# Molecular recognition of ApaG by a minibinder

The target was the protein ApaG from Burkholderiales.

Target sequence: MSNPSFRVDVQVTYLPHESAPDDELWGFAYTITITNTGDIAAQLMGRHWVIDDSRGNHQEVKGLGVVGKQPYLQPGESFQYTSGTRIKSPIGSMQGCYFCIADDTTVFETVIPAFALKAEGEETARVLH

Starting binder sequence: HRLTDEELVEIGLREFKEEVDPNGRLDFVAELPVPPERSDGKAIVQLHVVSLTTGKEYHAVALIDLATGEVLELAVYDDPRFI

Predicted starting complex, target first:
Amino acid sequence: MSNPSFRVDVQVTYLPHESAPDDELWGFAYTITITNTGDIAAQLMGRHWVIDDSRGNHQEVKGLGVVGKQPYLQPGESFQYTSGTRIKSPIGSMQGCYFCIADDTTVFETVIPAFALKAEGEETARVLH
Amino acid sequence: HRLTDEELVEIGLREFKEEVDPNGRLDFVAELPVPPERSDGKAIVQLHVVSLTTGKEYHAVALIDLATGEVLELAVYDDPRFI
Repeated sequence: MSNPSFRVDVQVTYLPHESAPDDELWGFAYTITITNTGDIAAQLMGRHWVIDDSRGNHQEVKGLGVVGKQPYLQPGESFQYTSGTRIKSPIGSMQGCYFCIADDTTVFETVIPAFALKAEGEETARVLH
Repeated sequence: HRLTDEELVEIGLREFKEEVDPNGRLDFVAELPVPPERSDGKAIVQLHVVSLTTGKEYHAVALIDLATGEVLELAVYDDPRFI
């Protein structure tokens, strides 16, 4: 029996230049590193994102691949990509999973634990003045 | 009998219809956006499906047993950014 497994590492960056707070839009980039930690090669086929903001807005994205690719990773290999989203509050969260298929056709999901989307820094500094 | 790409589409589309439109109210057409990948007695089939009734577009990934024609797994995606 194979033991397919991916690990997901996420880094989030607030994007002031992709945001328009007067229009209730806050933009974020997220950089995902996906590493095959299993003992068999596998391919990321699809993604499912759940995005919630602090104002009760909810978004789901179900799509093939990531950034137009379906990475095929050997054991120990990594794939890194950056993508983005906009939400209607300065604070929110993302979570989801990847749908993956190993070389022996074993299907597995790679869970992405929830991570925060936080607009930060600049507004807090002004308030302190 | 070896399953052809066309037969794989028909198998995947039938399973897709059972999942998405169990009451049979919609008409669909499907095509393969990429060739099927055959490995270990199975096929990984990606489908681009359009409802002729509503115009809605879907993508699907089906895992099909090549010996029996059985759909072992089906995932359906409807993100408009990739349709």

All structures and binding effects described here were predicted by computation and would need confirming by experiment.

## The binder's sheet and the loop beyond it

V76N left the binder a far weaker one than the starting design, by prediction. Binder Val76, in strand 5, had only grazed target Lys62, yet with asparagine no reliable complex emerged. So slight a contact did not explain the loss; perhaps the strand needed valine's preference for an extended backbone.

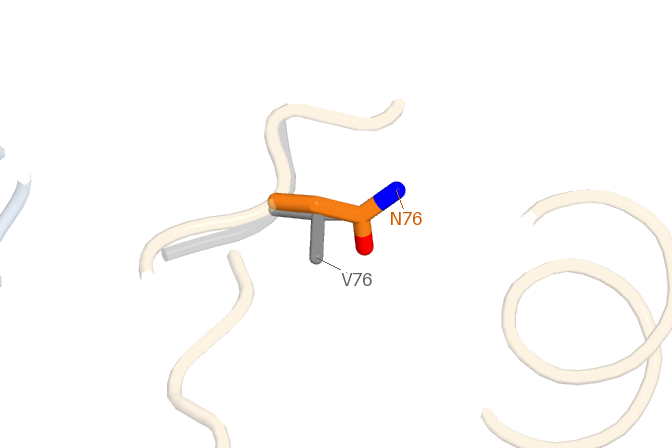
The V76N swap, old side chain gray and new orange, with no target residue (blue in other close-ups) near enough to draw. The close-ups each come from a single predicted structure, whose polar contacts are dashed; some don't hold up in repeat predictions, and the text doesn't count them.

For the S39K variant, predicted affinity rose sharply. Binder Ser39, in strand 2, had scarcely reached target Asp103 and Thr105. The longer lysine lay against both and formed a salt bridge with Asp103, while binder Val61 gained contact with target Met45. Reach and complementary charge plausibly helped, and this design became the incumbent, the base for subsequent swaps.

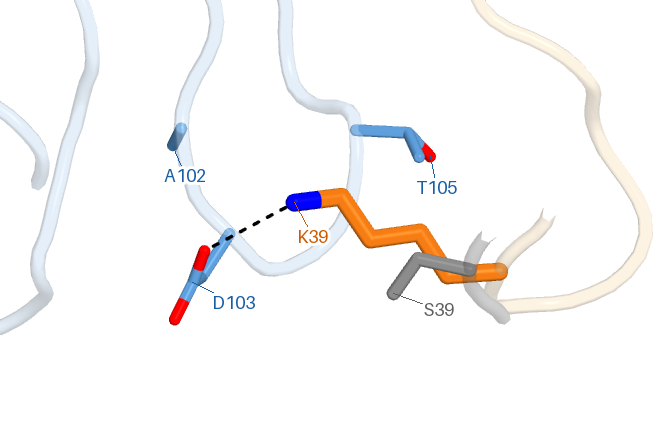
The S39K swap beside target Ala102, Asp103 and Thr105.

The computed effect of R81F on affinity was detrimental. Binder Arg81, in the C-terminal loop, had only brushed target Arg47, whereas phenylalanine hydrogen-bonded to it through the backbone. That gain did not account for the decline, which may have reflected the cost of an exposed aromatic ring.

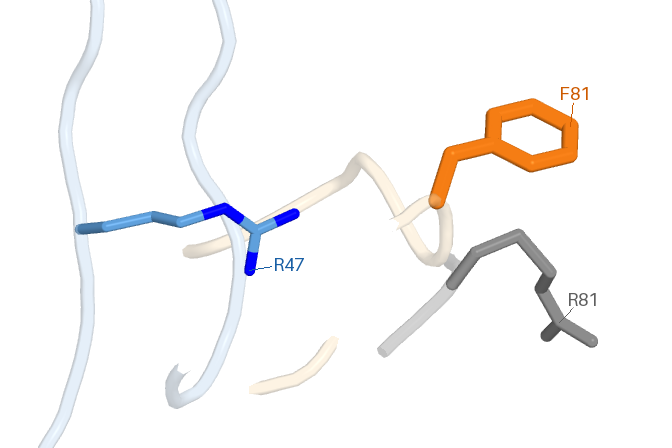
The R81F swap beside target Arg47.

Once L63K was introduced, the binder was predicted to bind far more weakly. Binder Leu63, in strand 4, had rested against target Thr105, and the lysine variant could not be placed with confidence. A charged group was probably ill suited to a spot where a nonpolar side chain had fitted.

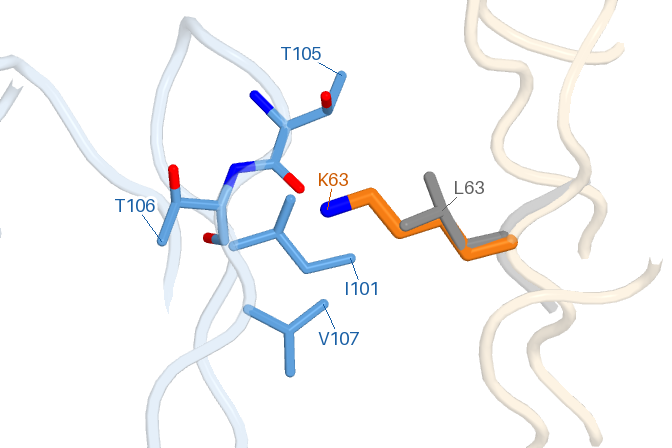
The L63K variant laid onto the earlier pose, with target Ile101, Thr105, Thr106 and Val107.

## Around target Lys62, Asp103 and Arg47

In the model, the D79T variant seemed to bind about as strongly as the incumbent, which was retained. Threonine gave up the salt bridge from binder loop residue Asp79 to target Arg47. It kept the packing against target Val61 and the main-chain pairing with target Lys62, and added a hydrogen bond to that residue's backbone, which may have compensated.

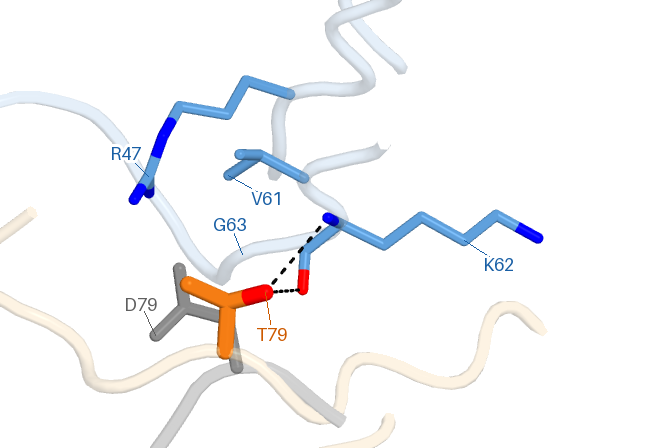
The D79T swap beside target Arg47, Val61, Lys62 and Gly63.

K39N left the binder with a much weaker predicted grip. Asparagine hydrogen-bonded to the backbone of target Asp103 but lost the lysine's salt bridge and its packing against target Asp103 and Thr105. Elsewhere, binder Asp78 lost its main-chain bond to target Lys62, suggesting that the disturbance had spread across the interface.

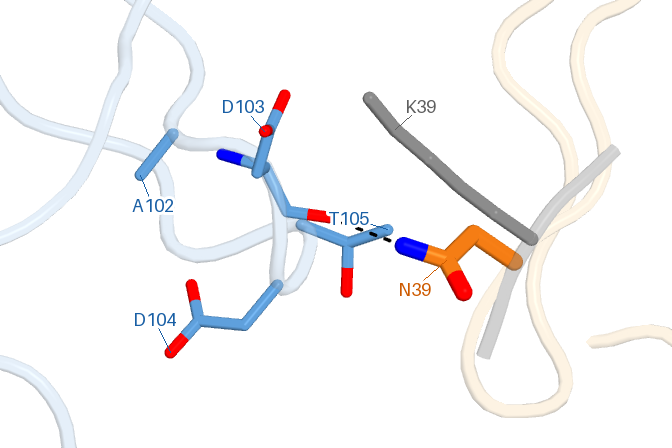
The K39N swap beside target Ala102, Asp103, Asp104 and Thr105.

For the R81E variant, computed affinity stayed level, and the incumbent kept its arginine. Glutamate made no lasting contact with the target, but binder Arg81 had itself only skimmed target Arg47. In this arrangement of the loop, the sign of the charge apparently mattered little.

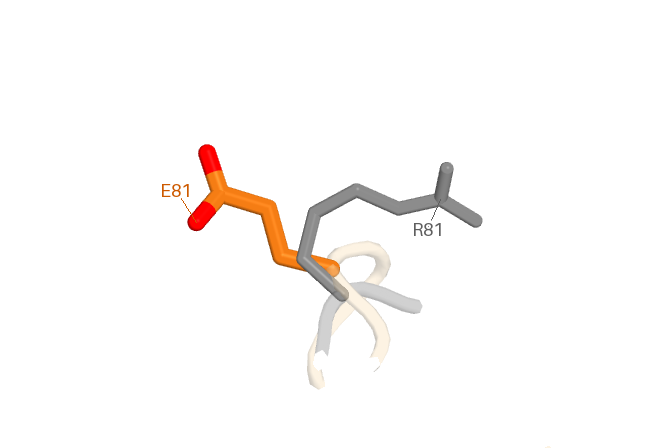
The R81E swap, with no target residue near enough to draw.

The expected effect of Y77S on affinity was severely detrimental. Binder Tyr77, in strand 5, had lain across target Gly46, Lys62, Gly63 and Leu64; with serine, no dependable binding mode was found. Glycines leave a strand's backbone open to a flat ring, and serine was presumably too small to cover that surface.

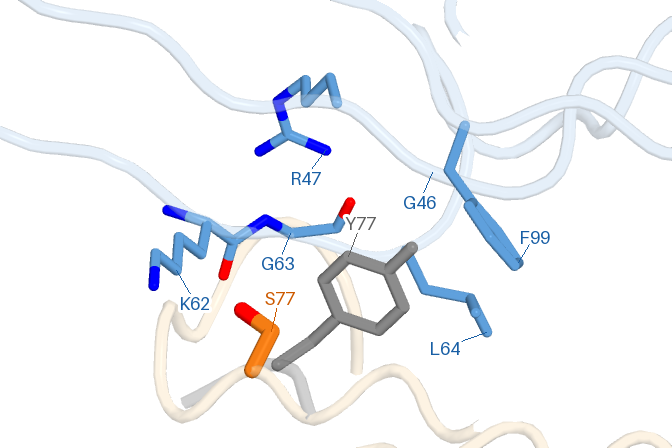
The Y77S variant laid onto the earlier pose, with target Gly46, Arg47, Lys62, Gly63, Leu64 and Phe99.

## The binder's C-terminal loop

Once F82N was introduced, the design became a far tighter binder in the prediction. Binder Phe82 had leaned on target Gly68, whereas Asn82 hydrogen-bonded through its backbone to target Ser83. Because the new bond used the main chain, asparagine may have acted by letting the loop settle differently. This design, carrying S39K and F82N, became the incumbent.

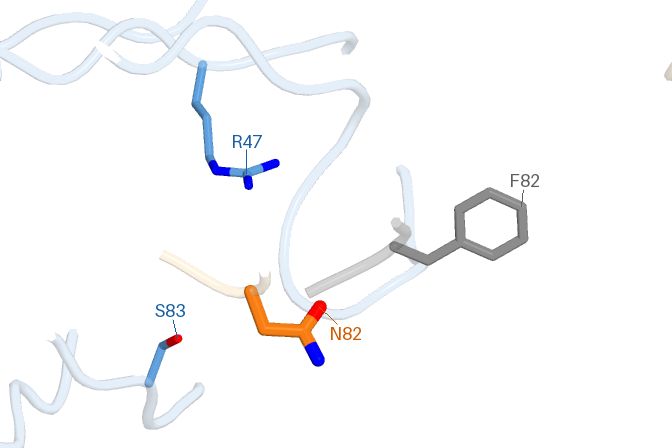
The F82N swap, old binder laid onto the new pose, with target Arg47 and Ser83.

The D79I variant appeared, by computation, to bind far less strongly than the new incumbent. Binder Asp79 had touched target Val61 and paired with the backbone of target Lys62, but isoleucine held no stable contact. Backbone bonds from binder Asp78 to target Lys62 and from binder Ile83 to target Arg47 also vanished. A bulky nonpolar residue here seemed to dislodge the loop.

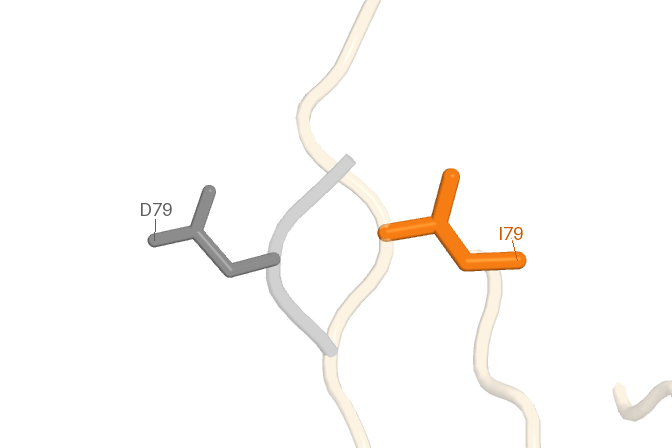
The D79I swap, old binder laid onto the new pose, with no target residue near enough to draw.

R81Q left the binder far weaker in predicted affinity. In the current incumbent, binder Arg81 hydrogen-bonded to target Gln59 and, through its backbone, to target Arg47. Glutamine kept only a glancing contact with Arg47. A position that had tolerated charge reversal had apparently become important after F82N.

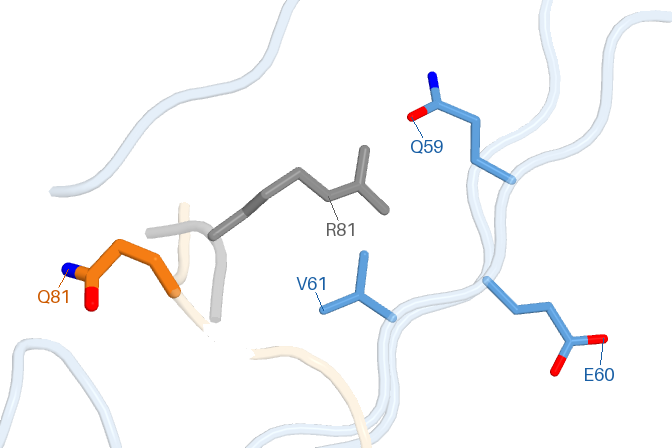
The R81Q swap beside target Gln59, Glu60 and Val61.

For the D78V variant, modelled affinity fell steeply. Aspartate and valine at this binder loop position made the same main-chain hydrogen bond with target Lys62, so the contacts offered no explanation. The branched, nonpolar valine may have suited the loop's shape or surroundings less well.

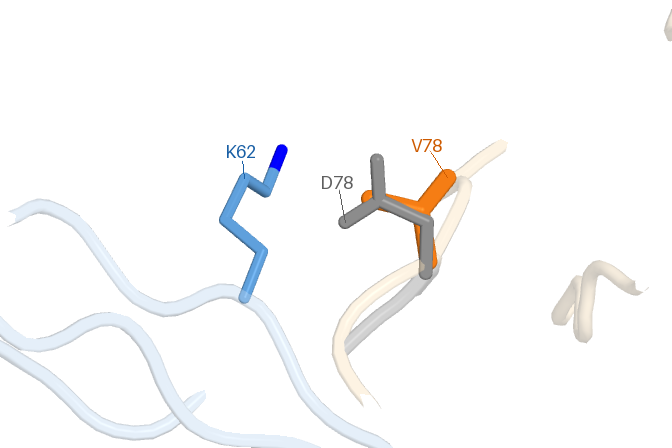
The D78V swap beside target Lys62.

The predicted effect of I83A on affinity was unfavorable. Ile83, the binder's terminal residue, had nestled against target Val61 and made a backbone hydrogen bond to target Arg47. Alanine merely brushed target Arg47, Gly65, Val66, Val67 and Ser83. The larger hydrophobic side chain had probably anchored the end of the chain.

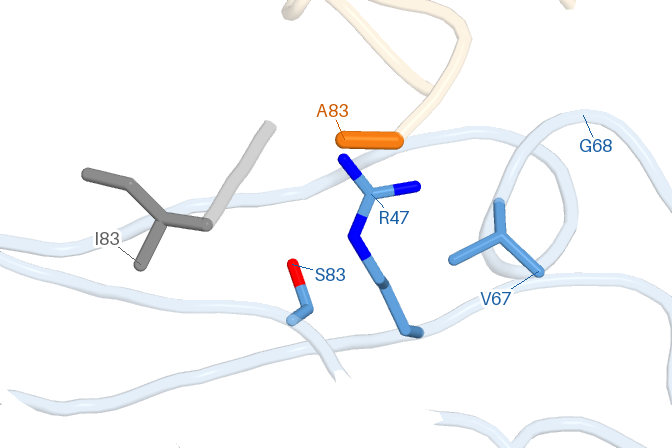
The I83A swap, old binder laid onto the new pose, with target Arg47, Val67, Gly68 and Ser83.

## The target's glycine patch, its flanks and Thr105

With Y77D in place, the design was expected to be a far weaker binder. The tyrosine's contacts with target Gly46, Lys62, Gly63 and Leu64 gave way to no trustworthy complex at all. Although Lys62 offered an opposite charge, aspartate probably covered too little surface and was costly to strip of water.

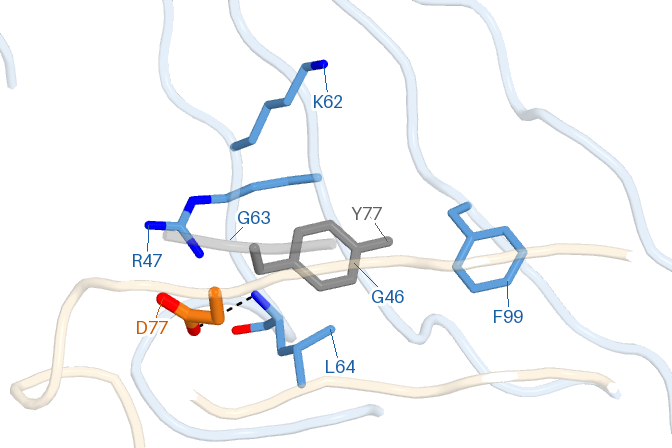
The Y77D swap beside target Gly46, Arg47, Lys62, Gly63, Leu64 and Phe99.

The D79N variant seemed, in the model, to bind less strongly than the incumbent. Asparagine kept the main-chain pairing with target Lys62 and added a hydrogen bond to the backbone of target Glu60, but no longer packed against target Val61. That packing may have been what counted, since aspartate and the earlier threonine had it, while isoleucine and asparagine did not.

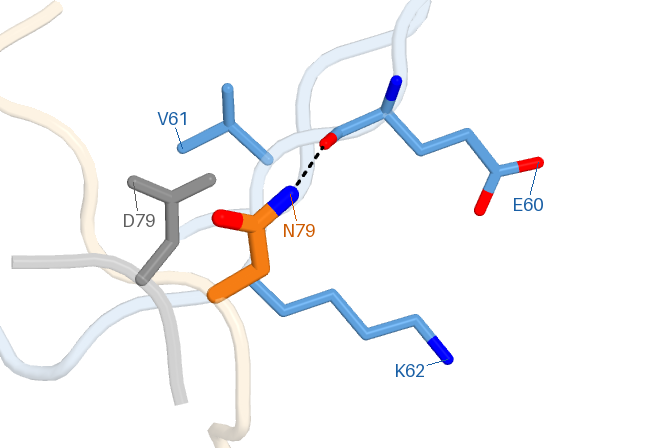
The D79N swap beside target Glu60, Val61 and Lys62.

K39T left the design about as good a binder by prediction, and lysine stayed in the incumbent. Threonine only grazed target Asp103 and Thr105, giving up the lysine's packing, salt bridge and hydrogen bond to the Asp103 backbone. The salt bridge therefore seemed dispensable. Contacts did not explain why threonine served where serine and asparagine had not, although its preference for β-strands might have.

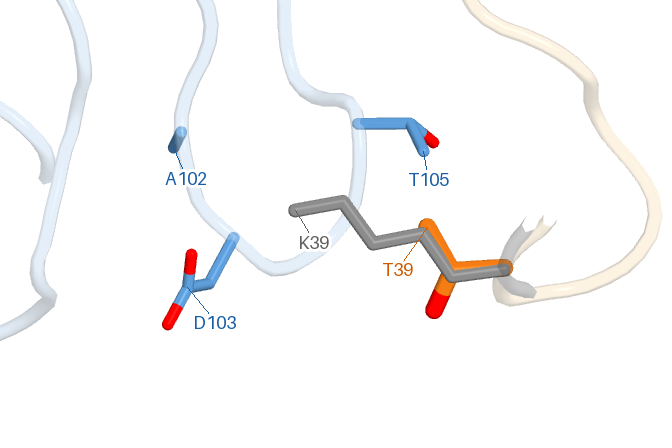
The K39T swap beside target Ala102, Asp103 and Thr105.

For the Y77I variant, predicted affinity dropped far below the incumbent's. Isoleucine still met target Lys62, Gly63 and Leu64 but missed Gly46, and binder Leu63 parted from target Thr105. Taken with serine and aspartate, this suggested that the site needed the breadth of a ring as well as nonpolar character.

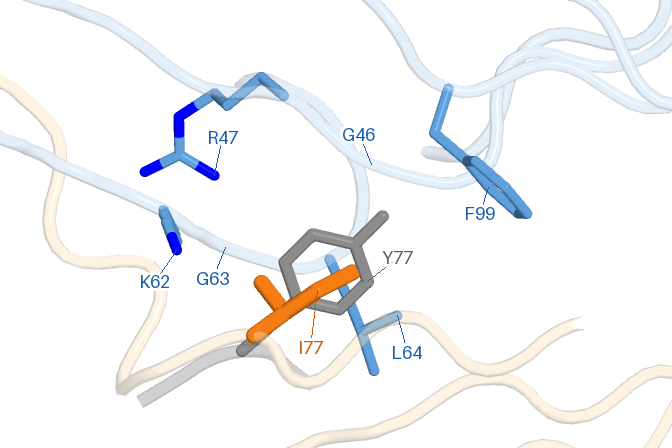
The Y77I swap beside target Gly46, Arg47, Lys62, Gly63, Leu64 and Phe99.

The computed effect of K42Q on affinity was strongly detrimental. Like binder Lys42 in strand 3, glutamine lay against target Thr105 and hydrogen-bonded to it, but binder Leu63 lost its own contact with that threonine. The lysine may have helped seat this side of the sheet, perhaps through attraction to the nearby target Asp103 and Asp104.

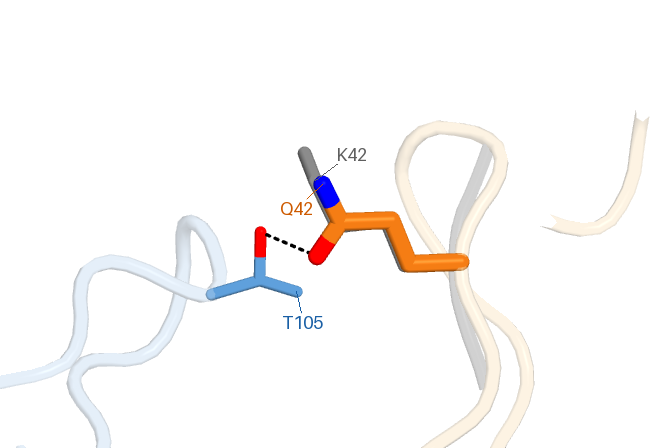
The K42Q swap beside target Thr105.

Once N82T was introduced, the binder became weaker in the prediction. The backbone bond from binder Asn82 to target Ser83 was replaced by main-chain bonds with target Val67 and Gly68. Like phenylalanine before it, threonine sat by Gly68, which suggested that this placement of the loop was the less favorable one.

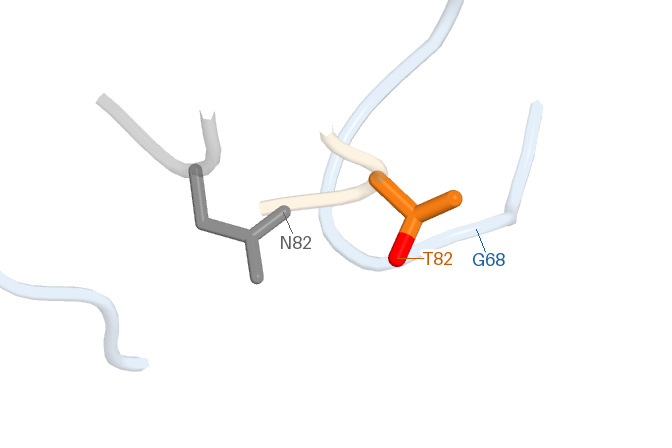
The N82T swap, old binder laid onto the new pose, with target Gly68.

## The whole interface

The best design carried S39K and F82N. It had a confidently modelled interface and was predicted to bind far better than the starting design.

Final binder sequence: HRLTDEELVEIGLREFKEEVDPNGRLDFVAELPVPPERKDGKAIVQLHVVSLTTGKEYHAVALIDLATGEVLELAVYDDPRNI

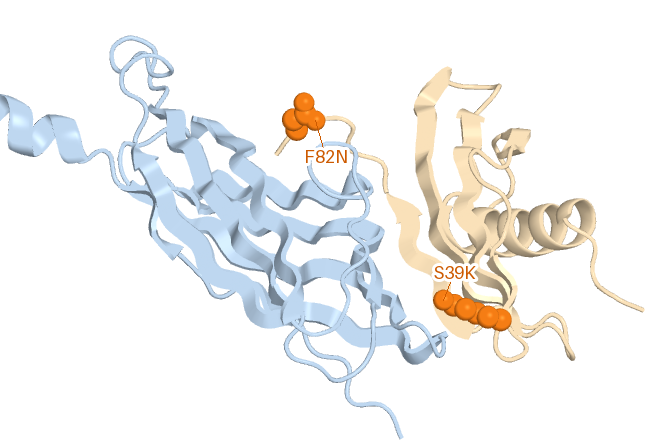
The final complex, target pale blue and binder pale orange, with the side chains changed by S39K and F82N as orange spheres.

The predictions favored a broad aromatic side chain, binder Tyr77, over target Gly46 and Lys62 to Leu64. Around it, binder Ile44, Val61 and Ala75 covered the nonpolar target residues Met45, Phe99 and Ile101, though these binder positions were not varied. Near target Asp103 and Thr105, the predictions preferred nonpolar Leu63, positively charged Lys42, and lysine or threonine at position 39 of the binder.

In the binder's loop, they favored residues that supported backbone bonds to target Lys62, Arg47 and Ser83: Asp78, Asp79 (or threonine, tried only before F82N), Arg81 alongside Asn82, and a bulky hydrophobic Ile83. The binder swaps to avoid were those that removed the ring at 77, put a charge at 63 or removed one at 42, placed asparagine at strand positions 39 or 76, or brought branched nonpolar side chains to 78 or 79.